# Designing a minibinder for a DUF3291 protein

The target is a DUF3291 domain-containing protein from Pseudonocardiaceae.

Target sequence: MPRAFYHFTCEHRARSIQRSLELRPNRHPLLGHWLVWLTDLPQPDRWGLGLTSNWLTCDRTAVRVSVQPTDDIVRWSAWALWHKVPPVMLDVLHENARPEHWWVATVPLRISDVAAATSRGLRRTS

Starting binder: DLEALFRYVAFAAQDPDPDLRELARIFLDLMRKSDEEDARYAFHFYKKVVRRSKKNPSFLSYILREILPFLRAQ

Predicted structure:
């Protein structure tokens, strides 16, 4: 179990998270499940959930939200197997990505920190 | 531009290939049910499927058979 988990998002979305002190699940449009997406990588990276992509309207690499480990956080590969996600769907989802670093939860998670994420490193916002 | 993405998929729903038509119709419907970010996400997944299908034509039939029941179960 990693010592910490991270969620990267836009400044706009981070304001709601800071007010509520929670990461809340969002419904994934293809999987149809309500998920919190996490990584065990402390730096923003171009991994393949579309969260850090050039075609989104906001920079999902701008803010890092930290979460301490809980039993509600499971590896994406285990979750996907348990929910019988078709292997061909996984192939497309995993394209150009590092899915070994993906973790999910299905419940709201309490946050432990919020920091600005930059190419030069991280700065705390509060 | 989100409207351009809808037009792209709507045009693809008139393709001579019946499997490409079916794929486009599925994703057009999914995008219509979705907010802007989810629609953009679905569009990018759709484009990955189309690209792979052009490289391997049997892939399209396989993915339609595997994905359609899963999406309808959601």
């Amino acid at each position: 179990m990693p010592r910490a988990f991270y969620h990267f998002t836009c400044e706009h979305r981070a304001r709601s998270i800071q007010r509520s002190l929670e990461l809340r699940p969002n419904r994934h449009p293809l999987l149809g499940h309500w998920l919190v997406w996490l990584t065990d990588l402390p730096q923003p990276d171009r991994w393949g959930l579309g969260l850090t992509s050039n075609w989104l309207t906001c920079d999902r690499t701008a803010v890092r939200v930290s979460v301490q480990p809980t039993d509600d956080i499971v590896r994406w590969s285990a979750w996907a197997l348990w929910h019988k996600v078709p292997p061909v769907m996984l192939d497309v989802l995993h394209e150009n990505a590092r899915p070994e670093h993906w973790w999910v939860a299905t419940v709201p998670l309490r946050i432990s920190d919020v920091a600005a994420a930059t190419s030069r490193g991280l700065r705390r916002t509060s | 531009d989100l409207e351009a993405l809808f037009r792209y998929v709507a045009f693809a729903a008139q393709d001579p290939d019946p499997d490409l038509r079916e794929l486009a119709r599925i994703f057009l419907d999914l995008m219509r049910k979705s907010d802007e970010e989810d629609a953009r996400y679905a569009f990018h997944f759709y484009k990955k499927v189309v690209r792979r299908s052009k490289k391997n034509p049997s892939f399209l039939s396989y993915i339609l058979r595997e994905i359609l029941p899963f999406l309808r179960a959601q």

Each effect described here rests on a model's assessment of a predicted interface, so structures and outcomes alike are computed, not measured.

## Ile67→Leu/Phe70→Leu

This candidate is predicted to weaken binding relative to the starting design, our baseline. On the binder's fourth helix, Phe70 lies against target Leu31, Val85, Pro86 and Met89, while Ile67 meets Met89. Leu70 reaches only target Leu30, and Leu67 finds no stable partner. Leucine may be too small to cover the ring's nonpolar patch, though either substitution could be responsible.

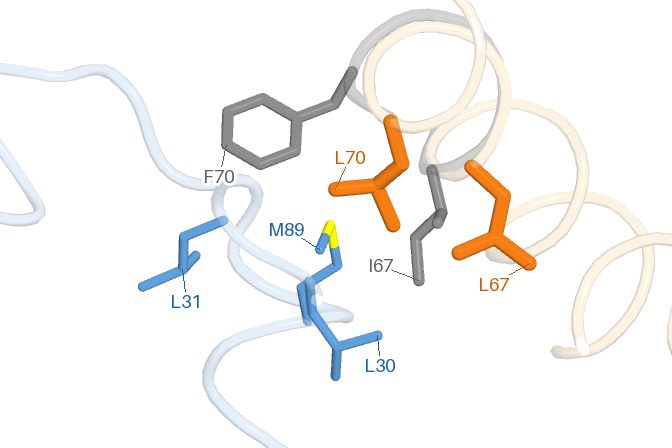
Phe70→Leu and Ile67→Leu near target Leu30, Leu31 and Met89, with the old binder overlaid on the new pose (old side chains gray, new orange, target blue). Each close-up shows one of several predicted models, with close polar atoms joined by dashes; the text goes by what most predictions agree on, which may be fewer bonds.

## His44→Asp/Phe70→Tyr

Predicted binding is essentially unchanged, and the baseline stays. Tyr70 keeps the ring's contacts and adds a hydrogen bond to the backbone of target Leu31. On the third helix, Asp44 still touches target Trp55 but loses histidine's hydrogen bond to it. Gain and loss may cancel, or both may matter little.

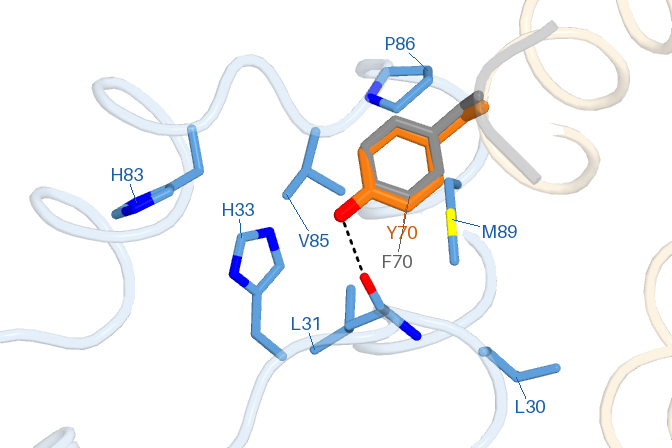
Phe70→Tyr beside target Leu31, Val85, Pro86 and Met89.

## Phe59→Ala/Leu71→Glu

By the model, this candidate is far less likely to bind. In the baseline's fourth helix, Phe59 covers target Val88 and Leu71 meets target Leu30. The variant cannot be placed reliably, so its contacts are unknown. Removing a ring and putting a charge beside a leucine could each undermine hydrophobic packing.

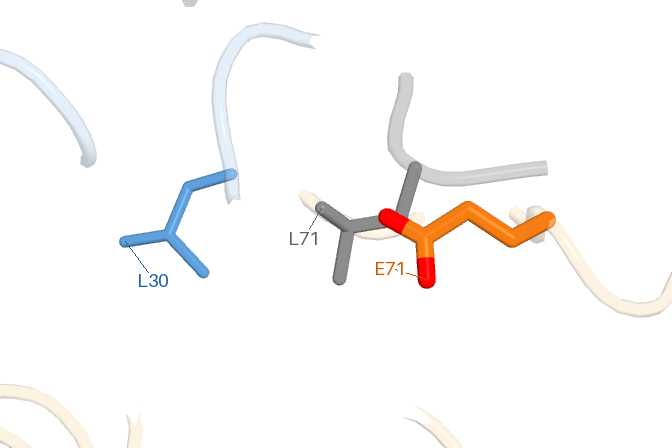
Leu71→Glu near target Leu30, with the variant overlaid on the baseline's pose.

## Asp38→Lys/Ile67→His

These substitutions are predicted to weaken binding sharply. Binder Asp38, on the third helix, ordinarily rests against target Pro29, and Ile67 against Met89. The model finds no trustworthy arrangement for the variant, so we cannot tell whether the charge reversal or the more polar side chain at 67 costs more.

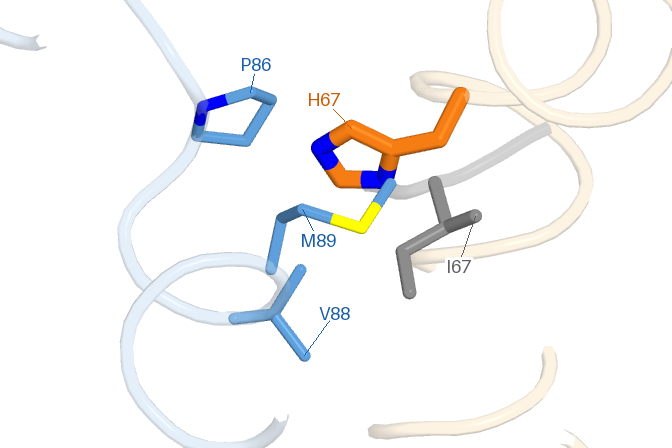
Ile67→His near target Pro86, Val88 and Met89.

## Ile67→Ser/Gln74→Phe

A large loss of binding is predicted. Small, polar Ser67 touches target Pro86 instead of Met89. At the binder's C-terminus, Phe74 meets target Leu31 and Gly32 just as glutamine does. Lost hydrophobic bulk at 67 is a plausible cause, although phenylalanine also gives up the glutamine side chain's capacity for hydrogen bonding.

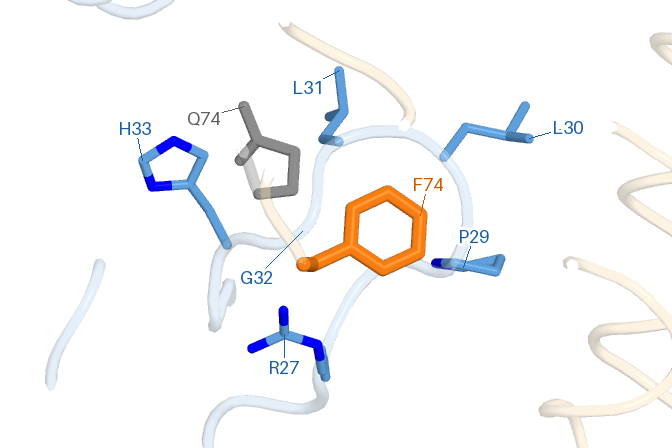
Gln74→Phe beside target Leu31, Gly32 and His33.

## Phe27→Trp/Ile63→Met

The model finds this candidate about as likely to bind as the baseline. On the second helix, Trp27 turns a glancing contact with target Leu30 into a fuller one. On the fourth, Met63 takes over isoleucine's contact with target Val88. Both positions stay hydrophobic, which may explain the tolerance, but neither substitution is kept.

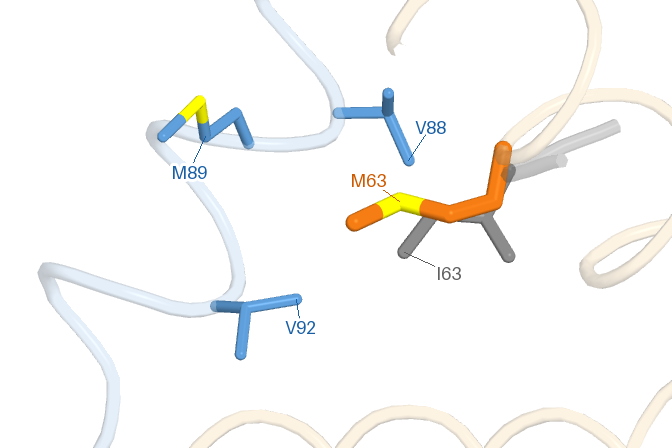
Ile63→Met near target Val88, Met89 and Val92.

## His44→Asp/Gln74→Asn

Here the predicted binding holds level, and the starting design remains the baseline. Binder Asp44 loses steady contact with target Trp55. Asn74 stays against target Leu31 and Gly32 and gains a backbone hydrogen bond with target Arg27. Either histidine's bond is dispensable or the new one compensates for it.

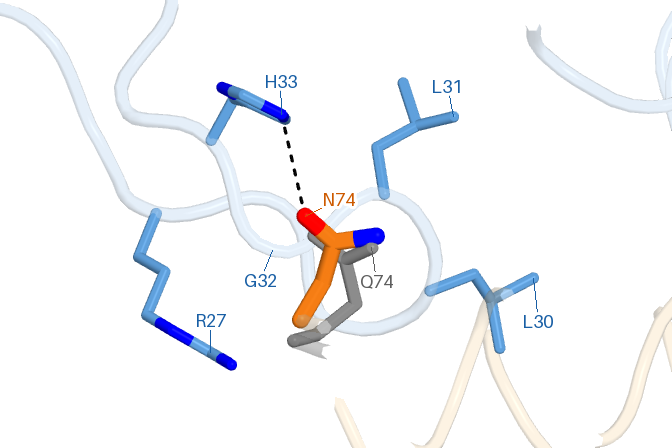
Gln74→Asn beside target Arg27, Leu31 and Gly32.

## Leu30→Met/His44→Phe

This pair is predicted to weaken binding. The binder's own Leu30, on the second helix, only grazes target Pro29 and Leu30, and methionine sits more fully against the latter. Phe44, however, has no lasting target contact. Since aspartate also leaves Trp55 without a net penalty, the departure of binder Val49 from target Val92 and of Tyr62 from Val88 may contribute, but the cause is uncertain.

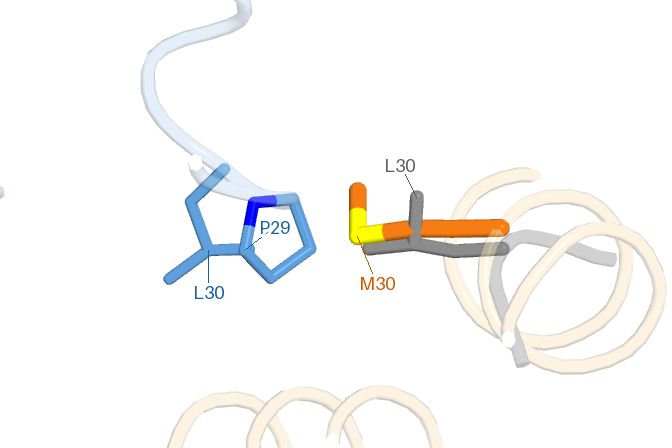
Binder Leu30→Met beside target Pro29 and Leu30.

## Arg40→Tyr/Leu71→Phe

The pair is predicted to strengthen binding and becomes the new baseline. On the third helix, Arg40 only brushes target Trp55 and Thr57, whereas Tyr40 settles against Trp55. Phe71 keeps the contact with target Leu30, and binder Gln74 gains a hydrogen bond to that residue's backbone. Broad rings probably cover these nonpolar surfaces better, though their shares of the gain cannot be separated.

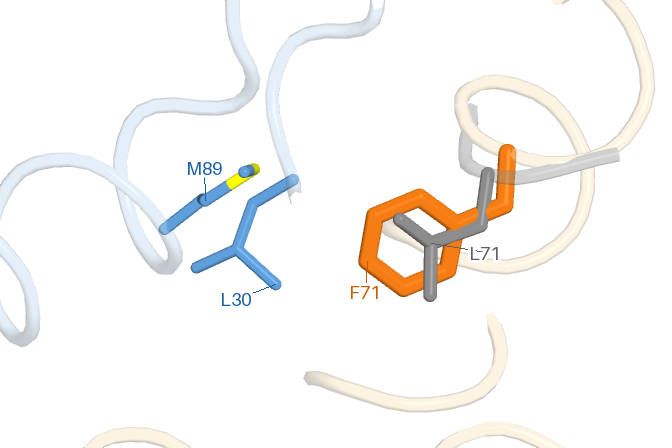
Leu71→Phe beside target Leu30 and Met89.

## Tyr41→Glu/Glu66→Tyr

Binding is predicted to fall steeply from the new baseline. Binder Tyr41, on the third helix, hydrogen-bonds to target His28 and lies against His28, Leu30 and Trp55. Glu66, on the fourth, touches target Val88. The variant's placement is too uncertain to interpret. Glutamate seems a poor replacement for a ring among such bulky neighbors, but Tyr66 may also contribute.

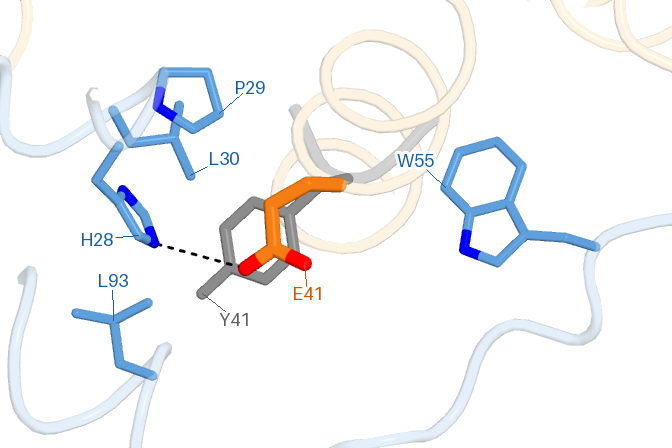
Tyr41→Glu near target His28, Leu30 and Trp55.

## Lys48→Leu/Phe70→Val

The model rates this candidate much less likely to bind and gives it no dependable position on the target. The baseline's Lys48, on the third helix, lies along target Val92, while Phe70 spans the patch from target Leu31 to Met89. As with leucine at 70, valine probably covers too little, though losing the lysine may also matter.

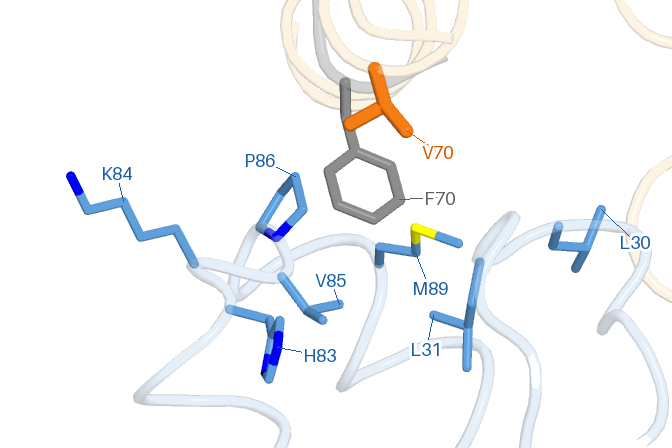
Phe70→Val near target Leu31, Val85, Pro86 and Met89, with the variant overlaid on the baseline's pose.

## Phe59→Tyr/Glu66→Tyr

These substitutions are predicted to weaken binding greatly. Binder Tyr59 retains the contact with target Val88, but Tyr66 leaves it and only skims Pro86. Both candidates carrying Tyr66 fare badly, which casts suspicion on it without clearing the new hydroxyl at 59.

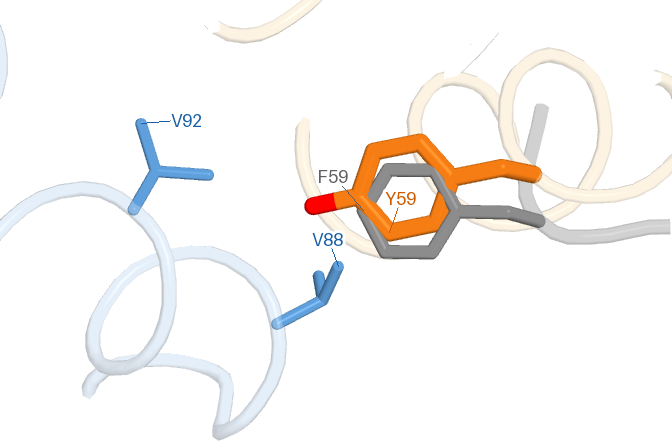
Phe59→Tyr near target Val88 and Val92.

## Tyr41→Asn/Phe71→Trp

This candidate is less likely to bind, by the model. Binder Asn41 loses tyrosine's contacts with target His28, Leu30 and Trp55 and just grazes Thr52. Binder Tyr40 and His44 also leave Trp55. Trp71 stays on target Leu30 and adds a hydrogen bond to its backbone, while Gln74 loses its own. The missing ring at 41 is the likelier cause.

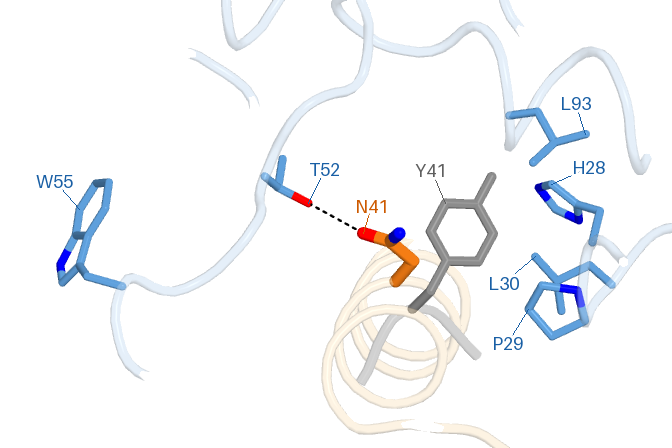
Tyr41→Asn near target His28, Leu30, Thr52 and Trp55.

## Glu37→Asp/Ile67→Leu

Weaker binding is predicted, so the baseline stands. On the third helix, Asp37 preserves glutamate's salt bridges to target Arg13 and Arg60 and its hydrogen bond to Thr57. Leu67 meets target Met89 more fully than isoleucine does here. These contacts do not explain the decline.

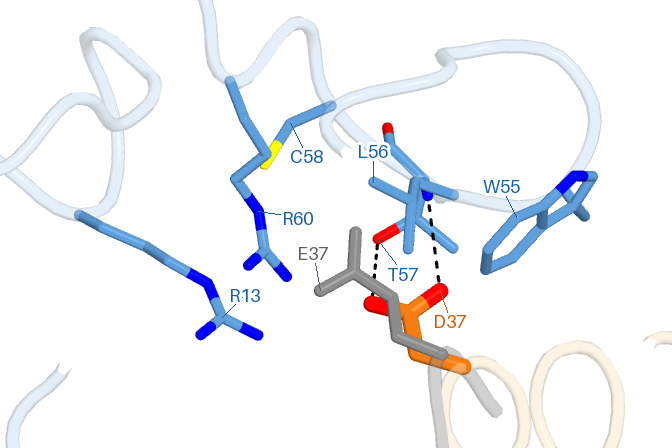
Glu37→Asp beside target Arg13, Thr57 and Arg60.

## Phe70→Tyr/Gln74→Asn

Together these substitutions are predicted to strengthen binding, and both enter the baseline. Tyr70 keeps the nonpolar contacts and hydrogen-bonds to the backbone of target Leu31. Asn74 exchanges glutamine's bonds to the target backbone at Leu30, Leu31 and Gly32 for a backbone bond with Arg27 and a hydrogen bond to His33.

Each substitution appears earlier alongside His44→Asp with no net effect. The gain may therefore depend on their pairing, on keeping His44, or on the rings now at 40 and 71.

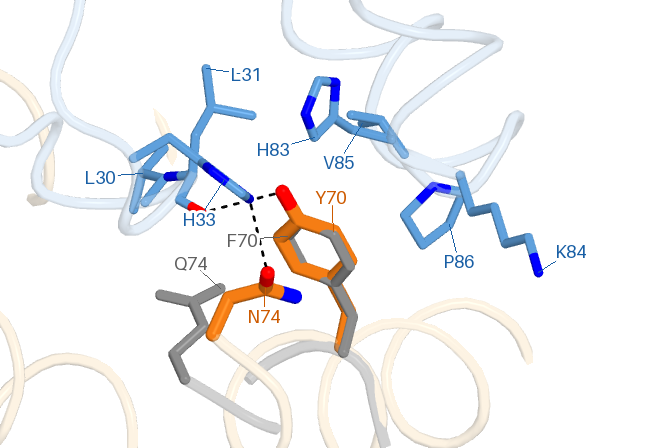
Phe70→Tyr and Gln74→Asn near target Leu31, His33, Val85 and Pro86.

## Phe59→Trp/Ile63→His

The model makes this candidate far less likely to bind. Both new side chains still touch target Val88, but binder Tyr62 and Glu66 lose it, and binder Arg52 loses its salt bridge to target Asp91. A larger ring and a more polar neighbor may unsettle the fit around that valine.

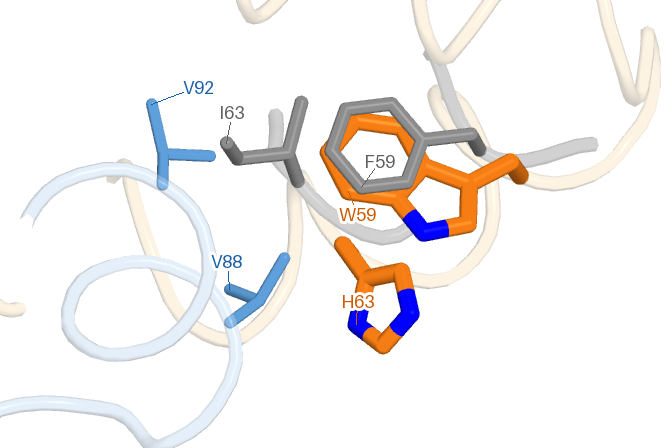
Phe59→Trp and Ile63→His near target Val88 and Val92.

## The resulting design and what the target favors

The best design carries Arg40→Tyr/Phe70→Tyr/Leu71→Phe/Gln74→Asn and is predicted to bind more strongly than the start, with a confidently modelled interface.

Final binder: DLEALFRYVAFAAQDPDPDLRELARIFLDLMRKSDEEDAYYAFHFYKKVVRRSKKNPSFLSYILREILPYFRAN

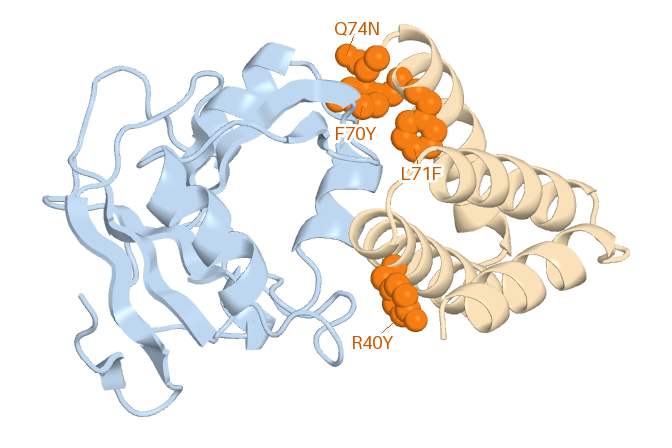
The final complex, with the target pale blue, the binder pale orange and side chains that differ from the start as orange spheres.

The predictions favor aromatic coverage of the target's nonpolar surface, with hydrogen bonds at its edges. Binder Tyr41 serves target His28 and Leu30, Tyr70 spans Leu31, Val85, Pro86 and Met89, and Phe71 meets Leu30 and Met89. Binder Phe45, never varied, covers target Leu30, Met89, Val92 and Leu93. Tyr40 and Asn74 are favored at the margins, although Tyr40 ends up against target Asn54 rather than Trp55.

Around target Val88, the model prefers the original Phe59 and Glu66, with isoleucine or methionine at 63 and Ile67 nearby. Charge pairing completes the interface: binder Glu37 faces target Arg13 and Arg60, while binder Arg51 and Arg52 face Glu95, with Arg52 also reaching Asp91.

The predictions discourage small aliphatic residues at 70, short polar ones at 41, a charge at 71, tyrosine at 66, and the replacements tried at 59 and 67. Because every substitution comes paired with another, these preferences are inferences about individual positions.